The target is a DUF309 domain-containing protein from Prochlorococcus, and the site is a helical surface that mixes aromatic, aliphatic and charged side chains.

Target sequence: MGDEEIKKSFEENFLNALNLFNDQKWYEAHDAFEDIWNTLDGDERQIVQGIIQVSVSQFHLSKGNLNGATILMGEGLGRIKNRTYINLGIDLESFCKCLEDLLRKLQYKEDLNENDKPYLVRRVKNEF

Starting minibinder: DPNMTRAERINARIRRLKEEAKAAGRYEEADIYDQAVFALDEIPDDDEEGLRRLEEKVDRLEQ

In silico complex, binder last:
Amino acid sequence: MGDEEIKKSFEENFLNALNLFNDQKWYEAHDAFEDIWNTLDGDERQIVQGIIQVSVSQFHLSKGNLNGATILMGEGLGRIKNRTYINLGIDLESFCKCLEDLLRKLQYKEDLNENDKPYLVRRVKNEF
Amino acid sequence: DPNMTRAERINARIRRLKEEAKAAGRYEEADIYDQAVFALDEIPDDDEEGLRRLEEKVDRLEQ
């Protein structure tokens, strides 16, 4: 399998994991991103670990485990927030802002609604 | 396996335990093993004491 095929496979796997995450299939997203994490190193591996931890945080939240959700959200955000310049084809800056607001609400036990669900926004490749 | 490094043996063991927990529907236990994999990833290959401490934690978790 050549470099072009490996790169294409990675992009397809990443898109699949992103779609699972955005569909709030938290544990399936965890599994899909874990497979991607196994293939990465450096800052990209750290970012994907953070995304995994956010996904598991949401899974725990869905089961009523507020304390576990809060700890994992904080750890996941910490993995990403100083790495937002890394190009993984997603808007990490907007993601971190969403996570910061969500973490604050978890820490202060504020009410959550559908607008508080984390979402990965794809960067559109610019033809111009 | 006598050809695996200590880190590789620990990783293989944790991943097996995670998969067993997932298959049994014990997702909180599987998450604990996830955290162990992430902790292992942060231990340098030559940090024998760090590897030993993690392995002891996994031993206690399996019981």

The target's Y27, V56 and F59 lie toward one end of the site, with W37, R45 and R79 toward the other. All structures and binding outcomes here are computed, with no measurements behind them. Each variant is made from the best design so far and compared with it.

The first variant changes R to Q at position 15, K to L at 18, Y to F at 27 and D to G at 31. The original residues contact, respectively, target N38, E34, Y27/F59 and V56/H60. With these changes, the binder is predicted to hold the target far less firmly. No reliable pose emerges, and no single change can be blamed.

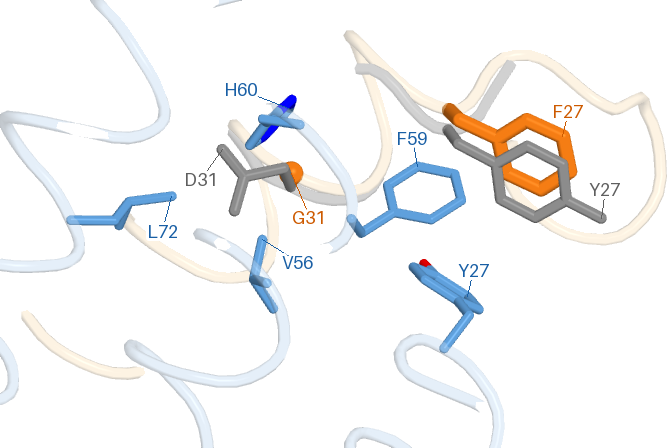
Y to F at 27 and D to G at 31, overlaid on the earlier pose, with old side chains gray, new ones orange and target residues including Y27, V56, F59 and H60 blue. Each close-up shows one of several predicted models, with close polar atoms joined by dashes; the text counts only contacts that most of the models share.

Next is D to L at position 34, where the aspartate hydrogen-bonds to target H30 and sits near target E34. Following this change, the binder is predicted to bind much more strongly. Leucine only grazes target H30, E34, I52 and V56, so the benefit probably comes from removing repulsion between two acids. Binder K18 also gains contacts with target H30 and D31, and binder Q35 with target L72. This change is carried forward.

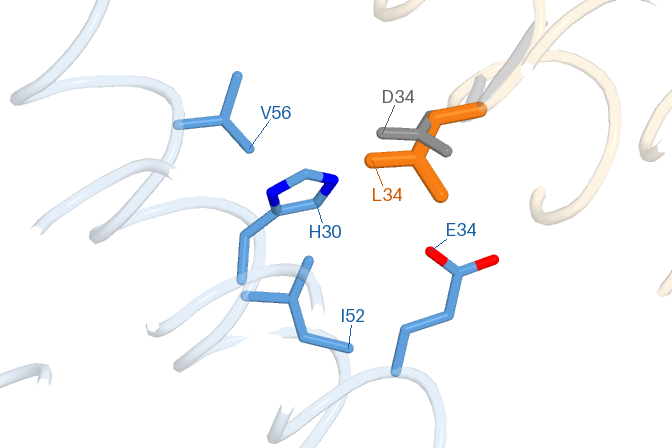
D to L at 34, beside target H30, E34, I52 and V56.

Now take R to G at position 15, Y to R at 27, V to I at 37 and E to K at 42. The old residues contact target E34/N38, Y27/F59, W37 and R79, respectively. In this variant, the modelled interaction is greatly weakened. Positions 27 and 37 keep their packing, but glycine loses the polar contacts and lysine puts a positive charge beside target R79. Either could contribute.

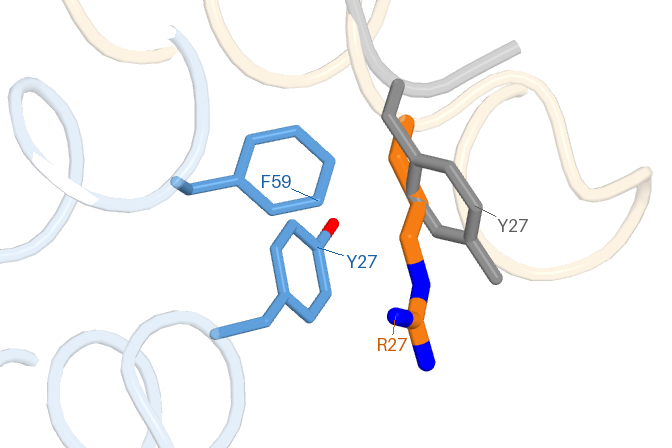
Y to R at 27, beside target Y27 and F59.

Another variant combines K to R at position 22, E to Q at 28, D to A at 41 and E to D at 42. Binder K22, D41 and E42 form salt bridges with target D31, R45 and R79, while binder E28 skims target H60 and N65. With these changes, the binder is expected to hold on far less firmly. The new glutamine rests against target H60, but all three salt bridges disappear, a plausible cause.

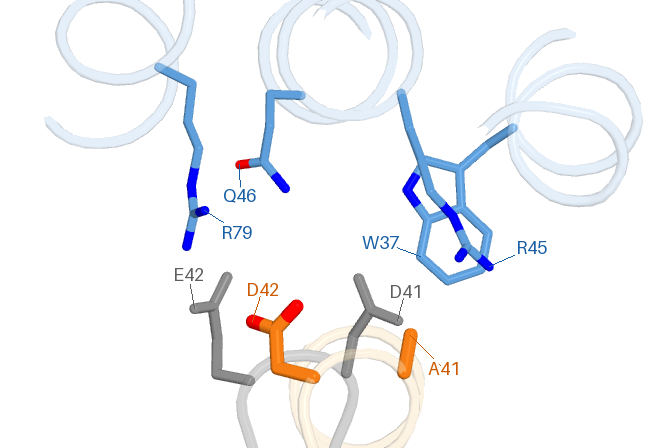
D to A at 41 and E to D at 42, near target W37, R45, Q46 and R79.

F to L at position 38 replaces a ring nestled among target W37, Q49, I52 and Q53. Following this change, predicted binding is much weaker. The binder cannot be placed with confidence, which suggests that leucine is too small or the wrong shape for this spot.

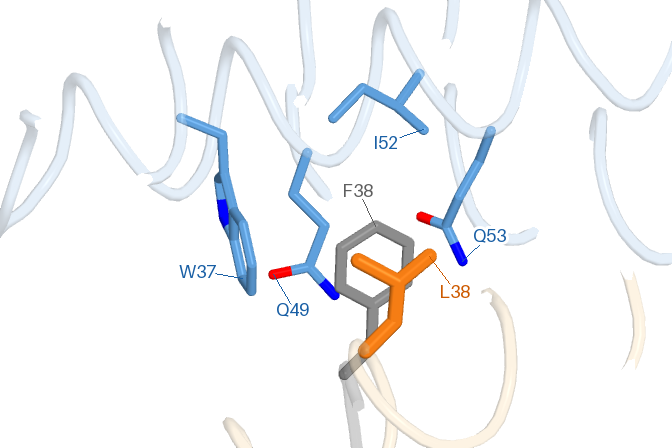
F to L at 38, among target W37, Q49, I52 and Q53.

D to I at position 31 replaces an aspartate that lies against target V56 and hydrogen-bonds to target H60. In this variant, the computed interaction is weakened. Isoleucine reaches target Y27, V56 and F59, but binder K22 and Y27 lose some packing, and binder Q35 loses its hydrogen bond to target Q53. It may fit poorly with these neighbours.

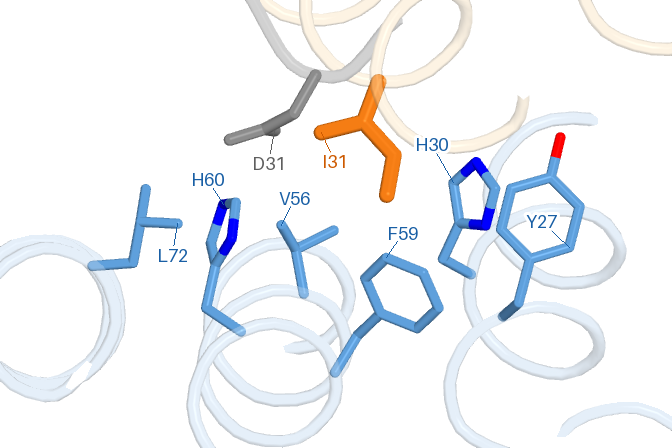
D to I at 31, near target Y27, V56, F59 and H60.

Next come K to N at position 18, D to F at 31, F to I at 38 and D to Q at 41. The old residues contact target H30/D31/E34, V56/H60, the patch around I52, and W37/R45, respectively. With these changes, the binder is predicted to hold the target far less firmly. There is no dependable pose to inspect, and losing the ring at 38 is only one suspect.

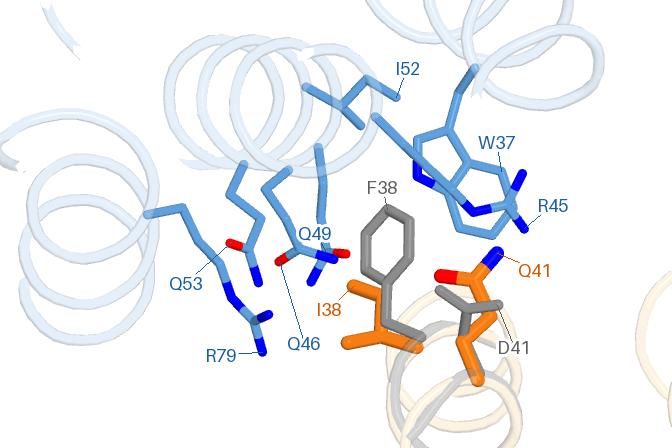
F to I at 38 and D to Q at 41, overlaid on the earlier pose near target W37, R45, Q49 and I52.

K to H at position 22 replaces a lysine that leans on target Y27 and pairs with target D31. Following this change, the binder is expected to bind much more weakly. Histidine touches target Y27 and F59, but the salt bridge goes, as do hydrogen bonds from other binder residues to target N38 and H60. In this background, the packing apparently cannot repay those losses.

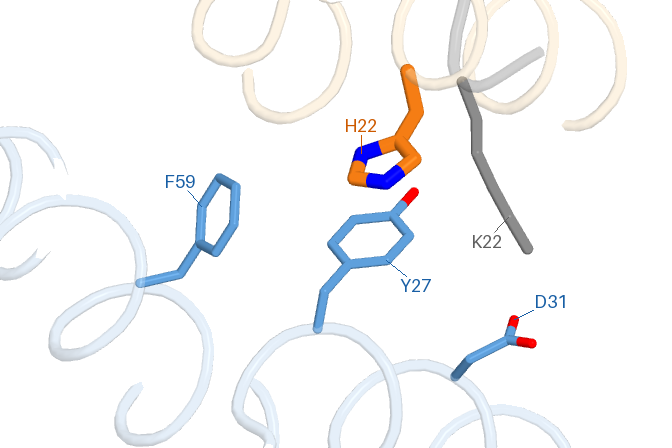
K to H at 22, near target Y27, D31 and F59.

Y to K at position 27 replaces a ring lying against target Y27 and F59. In this variant, the predicted interaction is roughly preserved. Lysine touches both rings, presumably through its hydrocarbon stem, although binder R15 and K18 lose some polar contacts. The best design so far stays as it is.

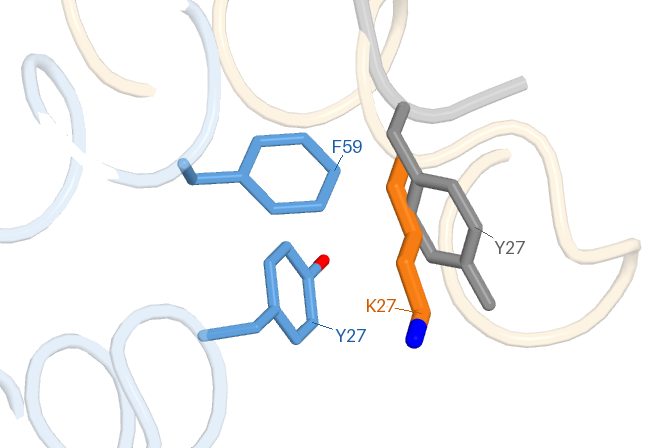
Y to K at 27, beside target Y27 and F59.

D to Q at position 41 alters the residue that rests on target W37 and pairs with target R45. With this change, the modelled binder holds on far less firmly. Glutamine still touches W37 and adds a hydrogen bond to target Q49, so the missing salt bridge is the likely cost.

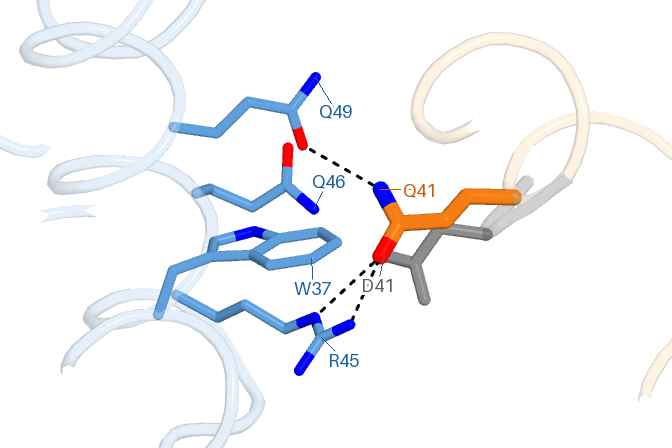
D to Q at 41, near target W37, R45 and Q49.

Q to M at position 35 replaces a glutamine that hydrogen-bonds to target Q53 and touches target L72. Following this change, predicted binding is much weaker. Methionine keeps only the L72 contact, so here it seems to give up a hydrogen bond for nothing in return.

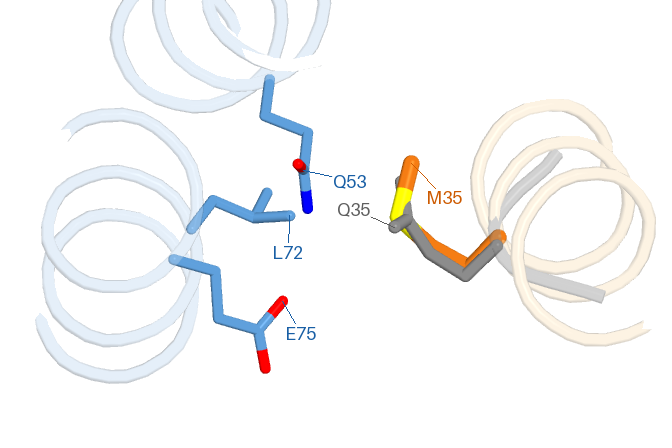
Q to M at 35, near target Q53, L72 and E75.

K to N at position 18 removes a hydrogen bond to target H30 and salt bridges to target D31 and E34. In this variant, the computed interaction is about the same. Asparagine makes no lasting contact, and the contacts don't explain why that costs so little. The change is not kept.

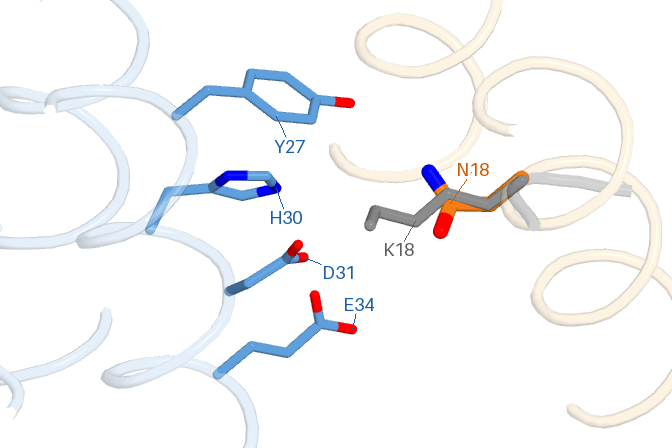
K to N at 18, near target H30, D31 and E34.

A to L at position 30 enlarges a residue that just brushes target Y27. With this change, the binder is predicted to hold the target far less firmly. Leucine meets target Y27, H30 and V56, but hydrogen bonds to target N38 and Q53 vanish elsewhere. The bulk may be nudging the binder out of position.

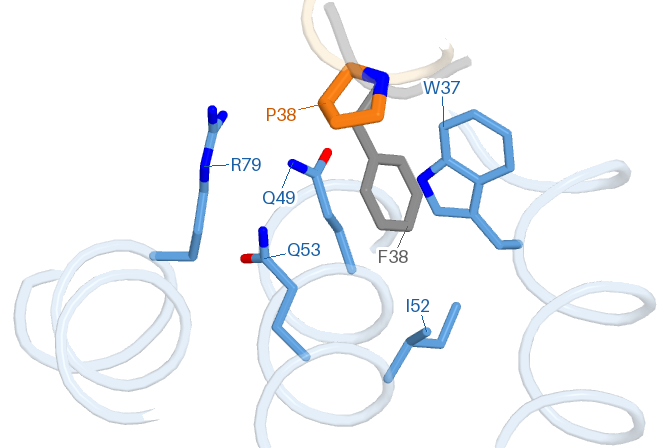
F to P at 38, overlaid on the earlier pose.

Correction of order: that caption belongs to the variant tried just before A to L, namely F to P at position 38, which removes the ring among target W37, Q49, I52 and Q53. Following that change, predicted binding is much weaker, with no reliable pose. Proline probably both empties the patch and distorts the binder's second helix.

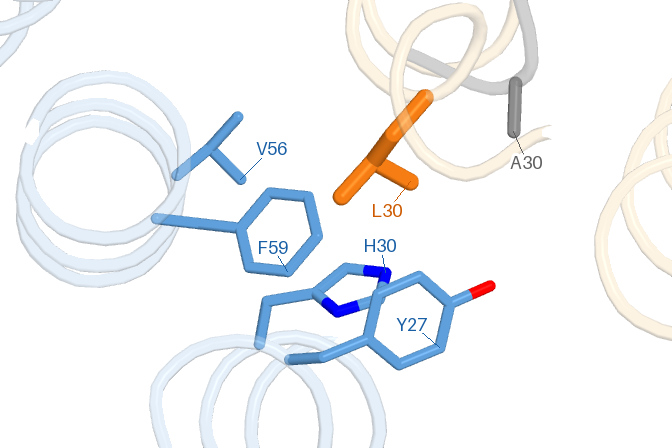
A to L at 30, near target Y27, H30, V56 and F59.

The next variant combines K to H at position 22, Y to K at 27, D to I at 31 and Q to L at 35. The old residues contact target Y27/D31, Y27/F59, V56/H60 and Q53/L72, respectively. In this variant, the predicted interaction is strengthened. Histidine hydrogen-bonds to target Y27, lysine lies along target Y27 and F59, isoleucine covers target Y27, H30, V56 and F59, and leucine touches target L72. Alone, the changes at 22 and 31 hurt and the one at 27 is neutral, so these neighbours probably accommodate one another. All four are carried forward.

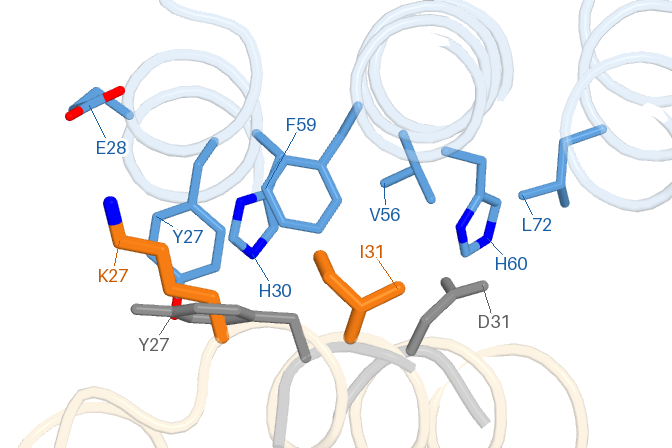
D to I at 31 and Y to K at 27, near target Y27, H30, V56 and F59.

Then come H to E at position 22, L to Q at 35, V to I at 37 and E to D at 42, where the old residues contact target Y27, L72, W37 and R79. With these changes, the binder is expected to hold the target about as firmly. The Y27 hydrogen bond, W37 packing and R79 salt bridge survive, which may be enough, although glutamate sits near target D31 and glutamine makes only light contact. These changes are not kept.

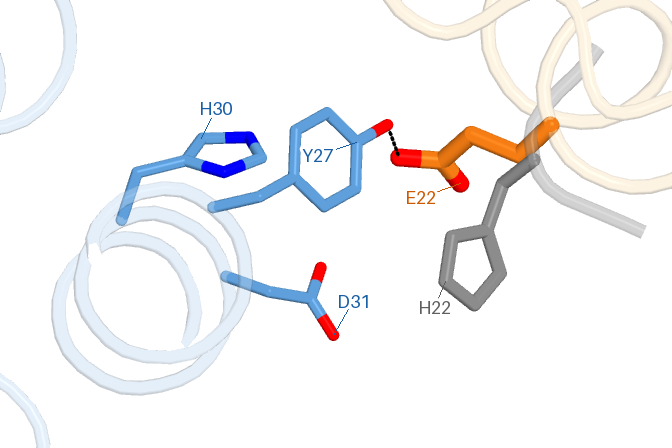
H to E at 22, near target Y27, H30 and D31.

Another variant has K to T at position 27, E to Q at 28, L to A at 34 and E to R at 42. The old residues contact target Y27/F59, F59, H30/E34 and R79, respectively. Following these changes, the binder is predicted to bind much more weakly. Positions 27 and 28 still touch target F59, but alanine no longer reaches target E34, and arginine faces target R79. Charge repulsion is a likely contributor, though it is never tested alone.

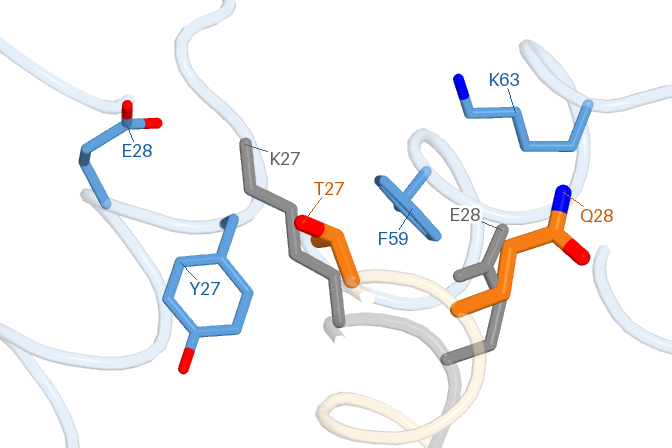
K to T at 27 and E to Q at 28, near target Y27, F59 and K63.

The best design overall carries H22, K27, I31, L34 and L35. Its interface is modelled with confidence, and it is predicted to bind far more strongly than the start.

Final sequence: DPNMTRAERINARIRRLKEEAHAAGRKEEAIIYLLAVFALDEIPDDDEEGLRRLEEKVDRLEQ

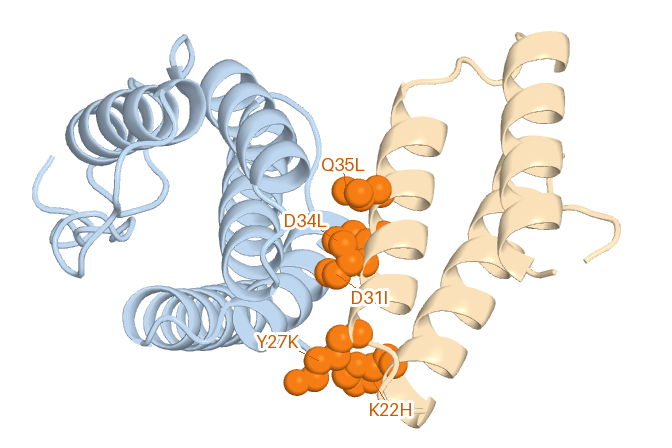
The final complex, with the target pale blue, the binder pale orange and side chains that differ from the start as orange spheres.

For this target, the predictions favor phenylalanine at binder position 38, against target W37 and I52, and acids at 41 and 42, facing target R45 and R79. They favor leucine over aspartate at 34, beside target E34, and a small residue at 30. Around target Y27, V56, F59 and L72, they favor binder H22, K27, I31 and L35 as a set, while position 18 looks more forgiving. They argue against aliphatic residues or proline at 38, a neutral residue at 41, a positive charge at 42, and isolated hydrophobic swaps at 31 or 35.